# Designing a minibinder for a bacterial 2Fe-2S protein

A methionine at the end of a short helix sat in the middle of the binding site, among other hydrophobic side chains and several aspartates. It belonged to the target, a bacterial 2Fe-2S iron-sulfur cluster binding domain-containing protein.

Target sequence: MERITVTFLQENGEERVLKDVETGLTLMEVGRDNGVEGIVADCGGCCDCGTCHVLVDEEWRGIVGPPNDIEASTLDLMVPTFEEGASRLSCQVELRPELDGLKVKVSTEF

Starting minibinder, 65 residues: PSYIERVAADPANRRFALQAIFVVRRLRERGASPEEALRILYRHFGNSPERRRFFREIVREYFYQ

A model of the two together, with the target as the first chain:
């Protein structure tokens, strides 16, 4: 599998630059497994809880793509910081080679 | 302090409690019934006995106040 770089901007303002990330994993799995603050994933990636919410950096939104109707419904109901266009549940973002350099901001605080 | 306040003050439950309250307020704003609100809470947060009690209390507080 190709390996990519992903950057999480944590809510405290610190960046976590994760290098050599294996593609095929979800953004949530990578963030959680590398100790990124704020990635709670209460539901374990079932697209129900909204505790893996990230804001996708503007330049990456087209490549990442929009949420499907189920994810969008969860974002709208469960996430106070929902921003249309920017918001994704990181458990629903599969990492692929085209995402090399991906930047997201963790937004899970209430 | 109320039961709701005690649950929300516990650091282990704070995020969960605040999120559940946010969801209940949003569902009331959208005209959901109390029964529908409970069903949606169970779906998104699970339905353990402790959580079911909390959900009934926040629905009582925010739907009937």
């Amino acid at each position: 599998m190709e390996r990519i770089t992903v950057t999480f901007l944590q809510e405290n303002g610190e960046e976590r630059v994760l290098k050599d990330v294996e593609t095929g994993l979800t953004l949530m799995e990578v963030g959680r497994d590398n100790g990124v603050e704020g990635i709670v994933a209460d539901c374990g990636g079932c697209c129900d809880c909204g505790t893996c919410h990230v804001l996708v950096d503007e330049e990456w939104r087209g490549i990442v793509g929009p949420p499907n109707d189920i994810e969008a419904s969860t974002l709208d109901l469960m996430v106070p910081t929902f921003e249309e266009g920017a918001s994704r549940l990181s458990c629903q973002v599969e990492l692929r080679p085209e995402l090399d350099g991906l930047k997201v901001k963790v937004s899970t605080e209430f | 302090p109320s039961y709701i306040e005690r649950v929300a003050a516990d650091p282990a439950n704070r995020r969960f409690a605040l999120q559940a309250i946010f969801v209940v307020r949003r569902l009331r704003e959208r005209g959901a019934s109390p029964e529908e609100a409970l069903r949606i809470l169970y779906r998104h947060f699970g339905n353990s006995p402790e959580r079911r009690r909390f959900f009934r209390e926040i629905v009582r507080e925010y739907f009937y106040q």

All structures and outcomes here came from computational prediction, and none was measured at the bench.

The binder met the target mainly through helix 2. At one end, Arg15 and Leu18 lay against the target's terminal Phe110. In the middle, Gln19 hydrogen-bonded to the backbone of target Cys49 and Met78, while Phe22, Val23 and Leu27 covered the target's hydrophobic stretch from Leu77 to Pro80. At the far end, Arg26 and Arg30 engaged target Asp76. From helix 3, His44 and Phe45 also leaned on target Met78.

## Met19 and Trp27

Mutating glutamine 19 to methionine and leucine 27 to tryptophan was predicted to impair binding severely. The mutant could not be placed confidently on the target. Methionine cannot reproduce the amide's hydrogen bonds, and tryptophan may have crowded target Leu77. The starting design remained the current lead.

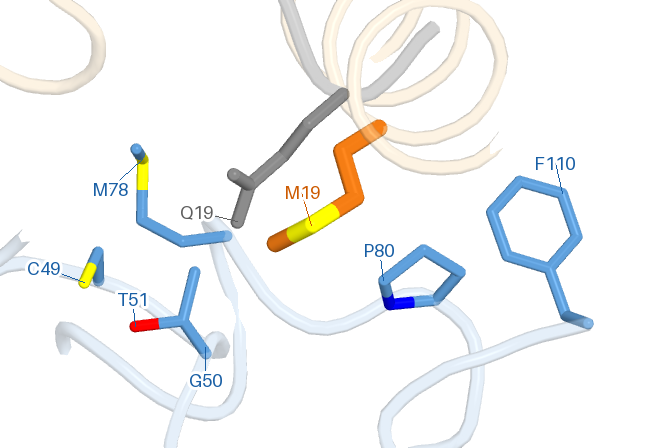
Glutamine 19 to methionine near target Cys49, Met78 and Phe110, with the old side chain gray, the new one orange and target residues blue. Each close-up shows one of several predicted models, with close polar atoms joined by dashes; the text follows the consensus of the predictions, so the two can differ.

## Tyr18, Phe19, Leu22 and Tyr44

A mutant combining leucine 18 to tyrosine, glutamine 19 to phenylalanine, phenylalanine 22 to leucine and histidine 44 to tyrosine was predicted to bind far more weakly. No reliable complex emerged. The Phe19 ring had no hydrogen-bonding group and Leu22 offered less surface to target Met78, Val79 and Pro80, though any of the four mutations could have contributed.

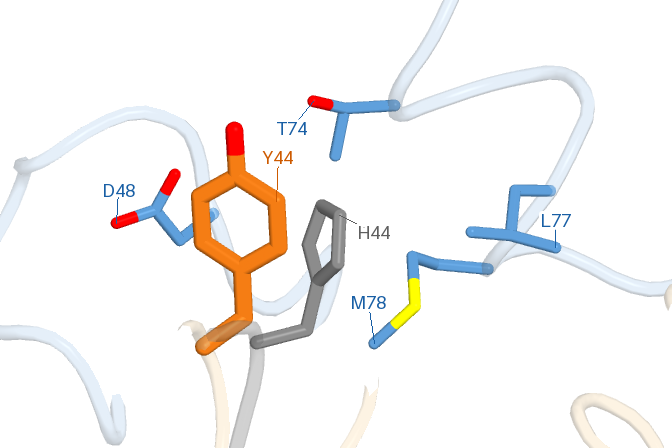
Histidine 44 to tyrosine, overlaid on the earlier pose, near target Asp48, Thr74, Leu77 and Met78.

## Met18, Ile19 and Lys43

Together, leucine 18 to methionine, glutamine 19 to isoleucine and arginine 43 to lysine were predicted to be deleterious. The binder's placement became uncertain. Arg43 had only grazed target Asp48, so losing the Gln19 hydrogen bonds seemed the likelier cause.

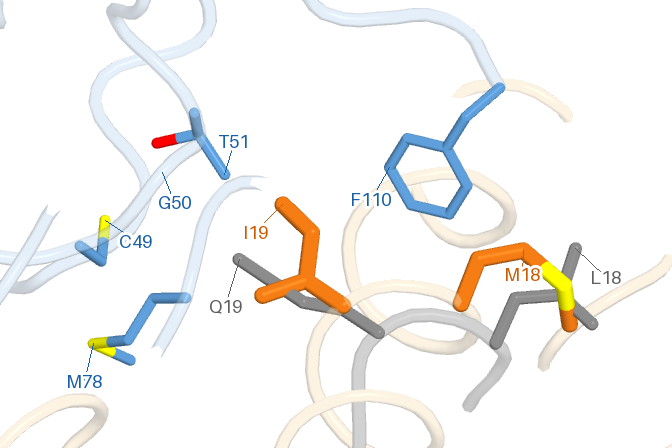
Glutamine 19 to isoleucine and leucine 18 to methionine near target Cys49, Met78 and Phe110.

## Tyr15 and Leu44

Changing arginine 15 to tyrosine and histidine 44 to leucine was predicted to impair binding. Arg15 had hydrogen-bonded to target Thr108, and His44 to the backbone of target Asp48. A leucine side chain cannot make the latter bond, but without a dependable model the cause stayed open.

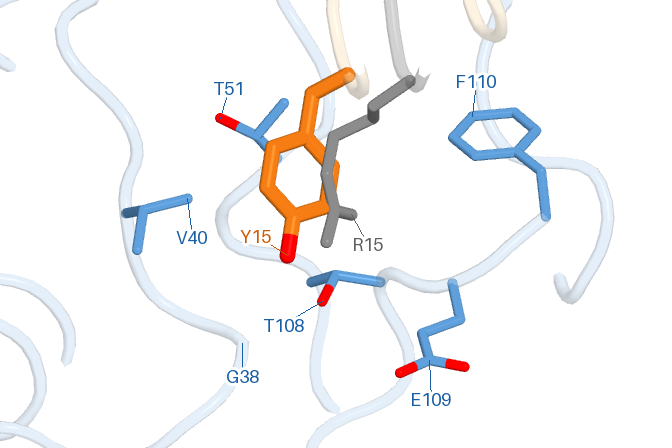
Arginine 15 to tyrosine beside target Val40, Thr108 and Phe110.

## Met22, Tyr26, Ala30 and Tyr40

Much weaker binding was predicted for phenylalanine 22 to methionine, arginine 26 to tyrosine, arginine 30 to alanine and isoleucine 40 to tyrosine. The mutant found no convincing orientation. Ile40 had scarcely reached target Leu77, so the probable losses were the ring over target Met78 and both positive charges near target Asp76.

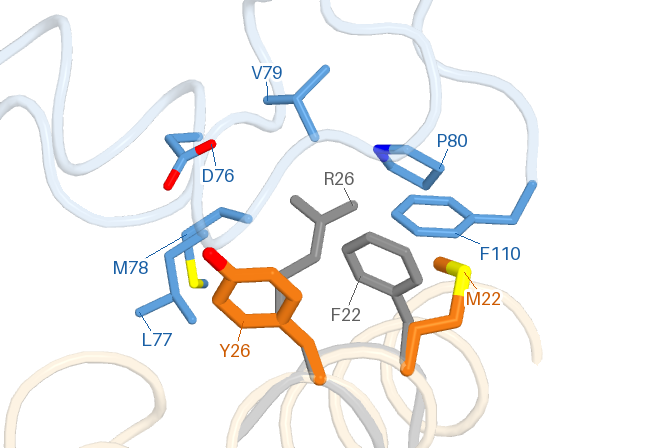
Phenylalanine 22 to methionine and arginine 26 to tyrosine, overlaid on the earlier pose, along target Asp76 to Pro80.

## His19, Arg44 and Leu45

The combination of glutamine 19 to histidine, histidine 44 to arginine and phenylalanine 45 to leucine was predicted to be neutral, and was not kept. His19 preserved the bonds to the backbone of target Cys49 and Met78, suggesting that another polar side chain could serve there, and Leu45 still touched that methionine. Arg44 added a hydrogen bond to target Thr74, perhaps offset as Arg15 lost one to target Thr108 and Val23 left target Leu77.

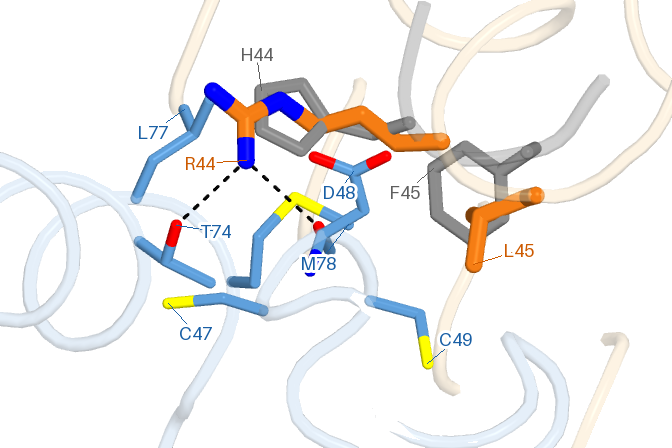
Histidine 44 to arginine and phenylalanine 45 to leucine near target Asp48, Thr74 and Met78.

## Tyr22 and Leu45

Mutating phenylalanine 22 to tyrosine and phenylalanine 45 to leucine left predicted binding about the same. Tyr22 kept the ring's packing and reached target Phe110, while Leu45 touched target Cys49 as well as Met78. Arg26 slipped off target Leu77. Both mutations appeared tolerated, but the current lead stood.

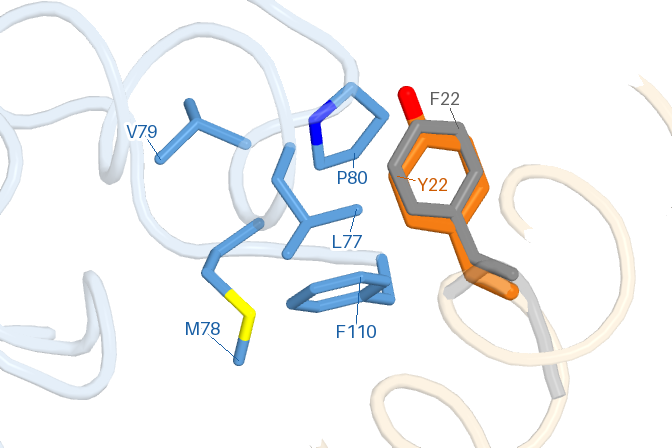
Phenylalanine 22 to tyrosine beside target Met78, Val79, Pro80 and Phe110.

## Met26 and Ala30

Arginine 26 to methionine with arginine 30 to alanine was predicted to be strongly deleterious. No trustworthy complex remained. Arg26 had bonded to the backbone of target Asp76 and Arg30 had paired with its carboxylate, so this aspartate probably anchored that end of helix 2.

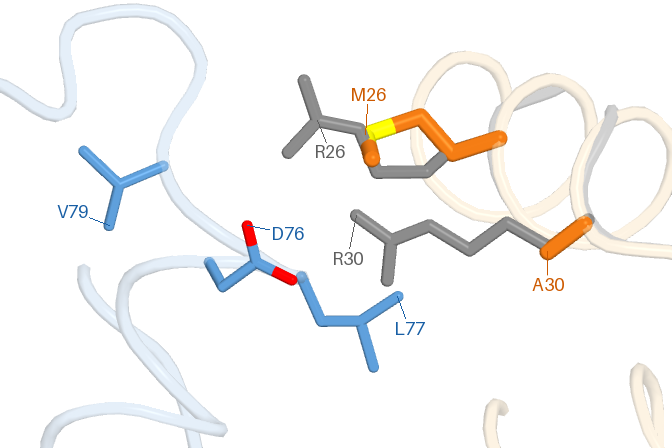
Arginine 26 to methionine and arginine 30 to alanine, overlaid on the earlier pose, near target Asp76 and Leu77.

## Thr18 and Arg44

Leucine 18 to threonine with histidine 44 to arginine was predicted to improve binding. Thr18 still rested on target Phe110. The long, charged Arg44 gave up target Leu77 but kept the backbone bond to target Asp48, adding a salt bridge to that residue and a hydrogen bond to target Thr74. Elsewhere, Arg26 gained a salt bridge to target Asp76 and Phe22 replaced it against target Leu77. Better charge pairing plausibly helped, although neither mutation was tried alone. This mutant became the current lead.

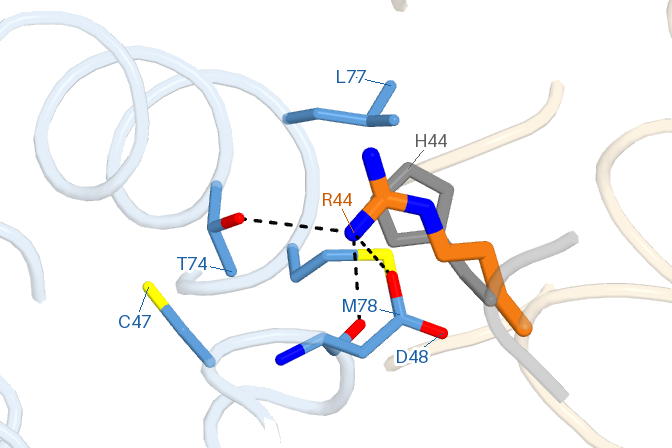
Histidine 44 to arginine near target Asp48, Thr74 and Met78.

## Leu8, Leu45 and Leu55

With alanine 8 to leucine, phenylalanine 45 to leucine and phenylalanine 55 to leucine, the binder was predicted to bind more tightly. Of these, only Leu45 consistently touched the target, at Met78 as before. Arg51 on helix 4 gained a salt bridge to target Asp42, possibly because the binder's helices had repacked. All three mutations were carried forward.

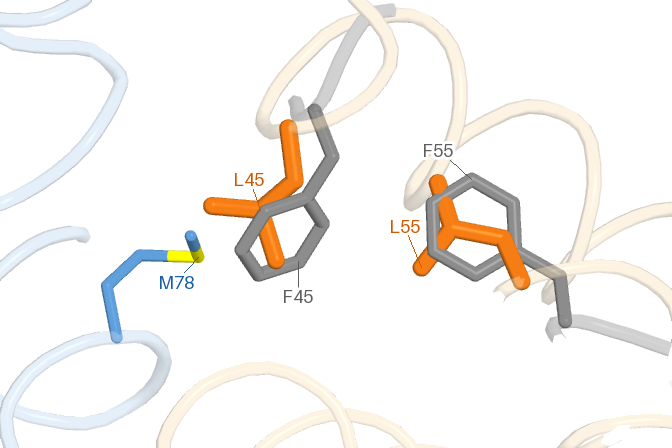
Phenylalanine 45 to leucine and phenylalanine 55 to leucine, with target Met78.

## Arg13, Ser20, Met41 and Arg61

Asparagine 13 to arginine, alanine 20 to serine, leucine 41 to methionine and glutamate 61 to arginine were jointly predicted to be beneficial. None of these positions held a stable target contact before or after, so contacts did not explain the gain. Added positive charge may have suited this acidic target. All four entered the current lead.

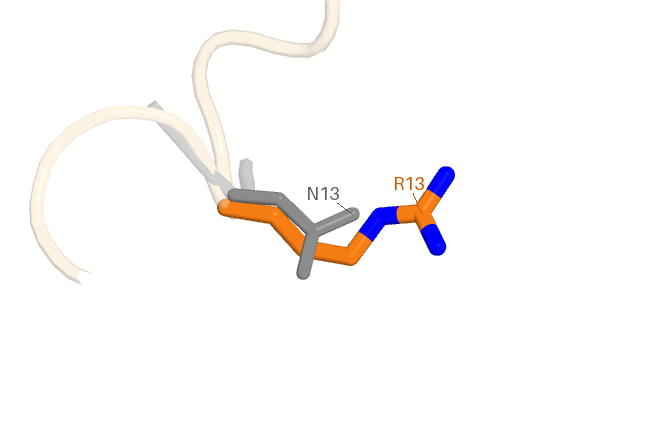
Asparagine 13 to arginine, with no target residue near enough to draw.

## Tyr22, Gln30 and Leu51

The mutant with phenylalanine 22 to tyrosine, arginine 30 to glutamine and arginine 51 to leucine was predicted to bind much more weakly. The salt bridges to target Asp76 from position 30 and to target Asp42 from position 51 both disappeared. Tyr22 kept its packing and bonded to the backbone of target Asp76, while Arg26 lost its own bond there. Since tyrosine had been tolerated earlier, the missing charges were the stronger suspects.

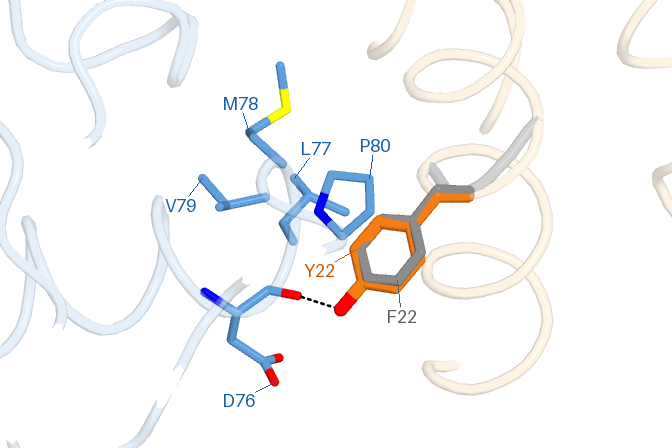
Phenylalanine 22 to tyrosine along target Asp76 to Pro80.

## Met15, His27 and Lys44

Changing arginine 15 to methionine, leucine 27 to histidine and arginine 44 to lysine was predicted to impair binding greatly. The modelled complex was too uncertain to interpret. Lysine kept the charge but may not have spanned target Asp48 and Thr74 as arginine's broader head had, and His27 put a polar ring where leucine had met target Leu77.

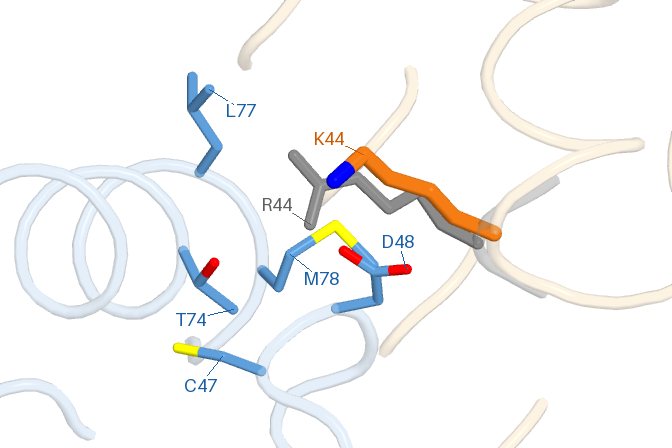
Arginine 44 to lysine near target Asp48, Thr74 and Met78.

## Glu19 and Ala23

Glutamine 19 to glutamate with valine 23 to alanine was predicted to be highly deleterious. Ala23 still touched target Leu77 and Met78. Glu19 traded the backbone bonds to target Cys49 and Met78 for one to Gly50, and brought a negative charge close to target Asp42. Repulsion and the loss of the amide donor probably outweighed a new salt bridge between binder Arg14 and target Glu109.

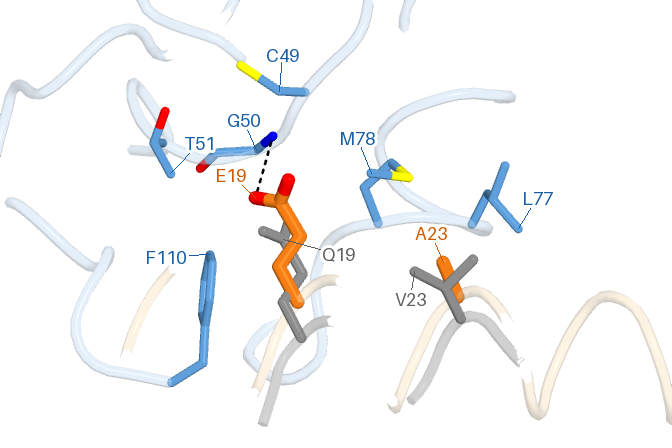
Glutamine 19 to glutamate and valine 23 to alanine near target Cys49, Gly50, Leu77 and Met78.

## Tyr19, Glu26, Ala27 and Ser30

Far weaker binding was predicted for glutamine 19 to tyrosine, arginine 26 to glutamate, leucine 27 to alanine and arginine 30 to serine. The binder had no well-defined position. It had lost the central amide and both partners of target Asp76, which Glu26 would be expected to repel.

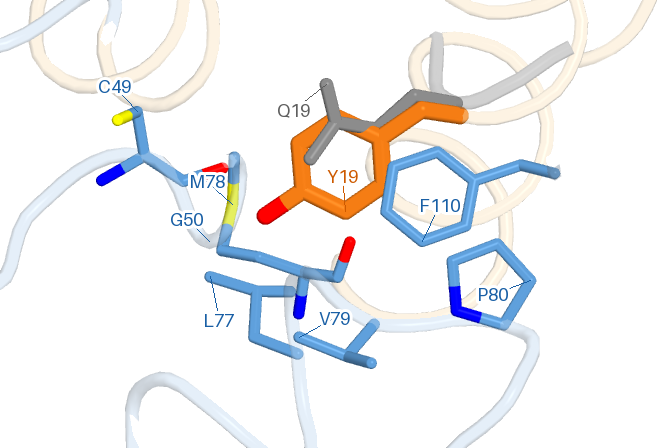
Glutamine 19 to tyrosine, overlaid on the earlier pose, near target Cys49, Met78 and Phe110.

## Ser15, Lys26 and Val27

Mutating arginine 15 to serine, arginine 26 to lysine and leucine 27 to valine was predicted to improve binding. Ser15 gave up target Val40 and Thr108, but stayed against target Phe110 and hydrogen-bonded to its backbone. Lys26 retained both the backbone bond and the salt bridge to target Asp76, while Val27 only brushed target Leu77. A small polar residue may have fitted the target's terminus better, but its share could not be separated. This mutant became the current lead.

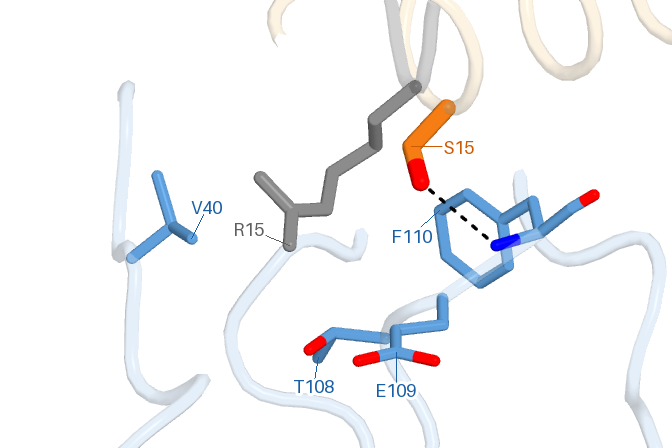
Arginine 15 to serine beside target Val40, Thr108, Glu109 and Phe110.

## Val22, Tyr23 and His43

Phenylalanine 22 to valine, valine 23 to tyrosine and arginine 43 to histidine were together predicted to impair binding sharply. No credible binding mode was found. Swapping large and small side chains probably spoiled the fit around target Leu77 and Met78. By now Arg43 also formed a salt bridge with target Asp48, which a mostly neutral histidine would replace poorly.

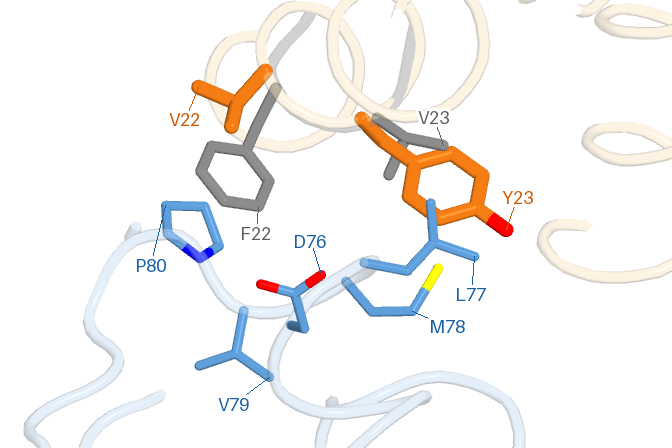
Phenylalanine 22 to valine and valine 23 to tyrosine, overlaid on the earlier pose, along target Asp76 to Pro80.

## Asp15, Arg19, Gln22 and Phe51

A mutant carrying serine 15 to aspartate, glutamine 19 to arginine, phenylalanine 22 to glutamine and arginine 51 to phenylalanine was predicted to bind far more weakly. Its orientation was unresolved. Possible causes included an acid near the target's terminus, an oversized residue at 19, lost aromatic packing and the missing bridge to target Asp42.

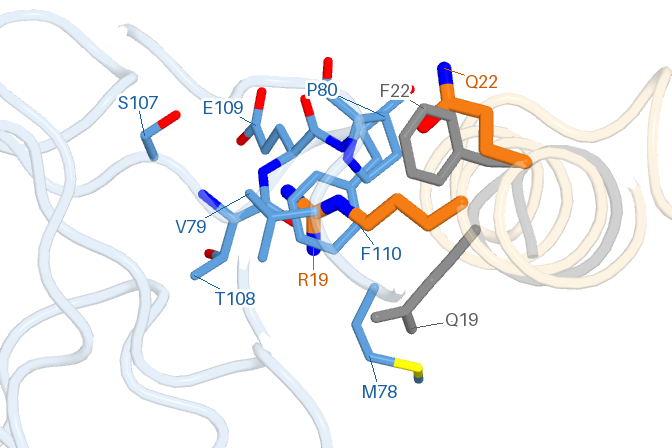
Glutamine 19 to arginine and phenylalanine 22 to glutamine, overlaid on the earlier pose, near target Met78, Pro80 and Phe110.

## Trp43 and Tyr45

Arginine 43 to tryptophan with leucine 45 to tyrosine was predicted to be severely deleterious. The complex could not be modelled with confidence. Tryptophan could not keep the salt bridge to target Asp48. Since phenylalanine and leucine had both fitted against target Met78, tyrosine's hydroxyl may also have been unwelcome.

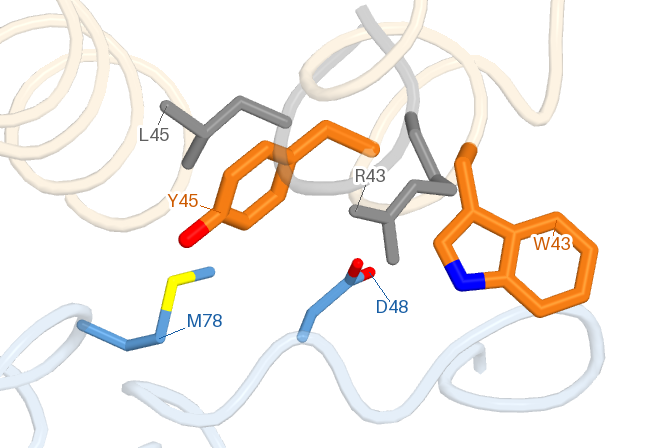
Leucine 45 to tyrosine and arginine 43 to tryptophan near target Asp48 and Met78.

## The final design

The best design overall was the mutant that introduced Ser15, Lys26 and Val27, and it was predicted to bind far more tightly than the start. It had inherited Thr18 and Arg44, then Leu8, Leu45 and Leu55, then Arg13, Ser20, Met41 and Arg61.

Final sequence: PSYIERVLADPARRSFATQSIFVVRKVRERGASPEEALRIMYRRLGNSPERRRFLREIVRRYFYQ

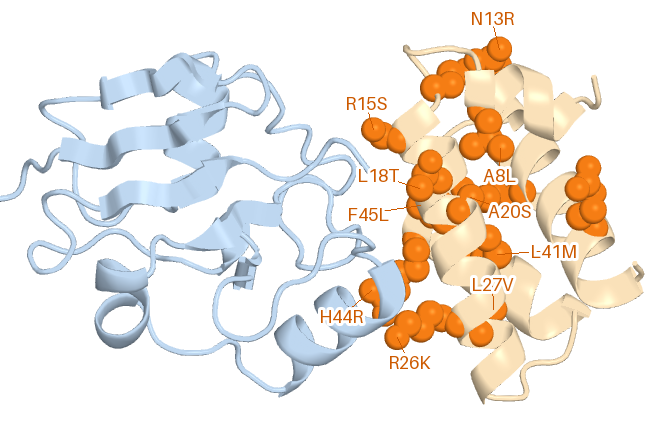
The final complex, with the target pale blue, the binder pale orange and side chains that differ from the start as orange spheres.

## What the predictions favored

The predictions favored a hydrophobic collar around target Met78, with an aromatic ring at binder position 22, a compact valine at 23 and leucine or phenylalanine at 45. Beside it, position 19 needed a neutral hydrogen-bond donor, glutamine or histidine, for the backbone of target Cys49 and Met78. Small polar residues at 15 and 18 sufficed against target Phe110.

Around that center, they favored positive partners for the target's aspartates: binder Lys26 or Arg26 plus Arg30 for Asp76, binder Arg43 and Arg44 for Asp48, and binder Arg51 for Asp42. Because mutations always came in groups, these assignments remained inferences. The clearest things to avoid were hydrophobic or charged residues at 19, losing the ring at 22, and stripping positive charge from the rim.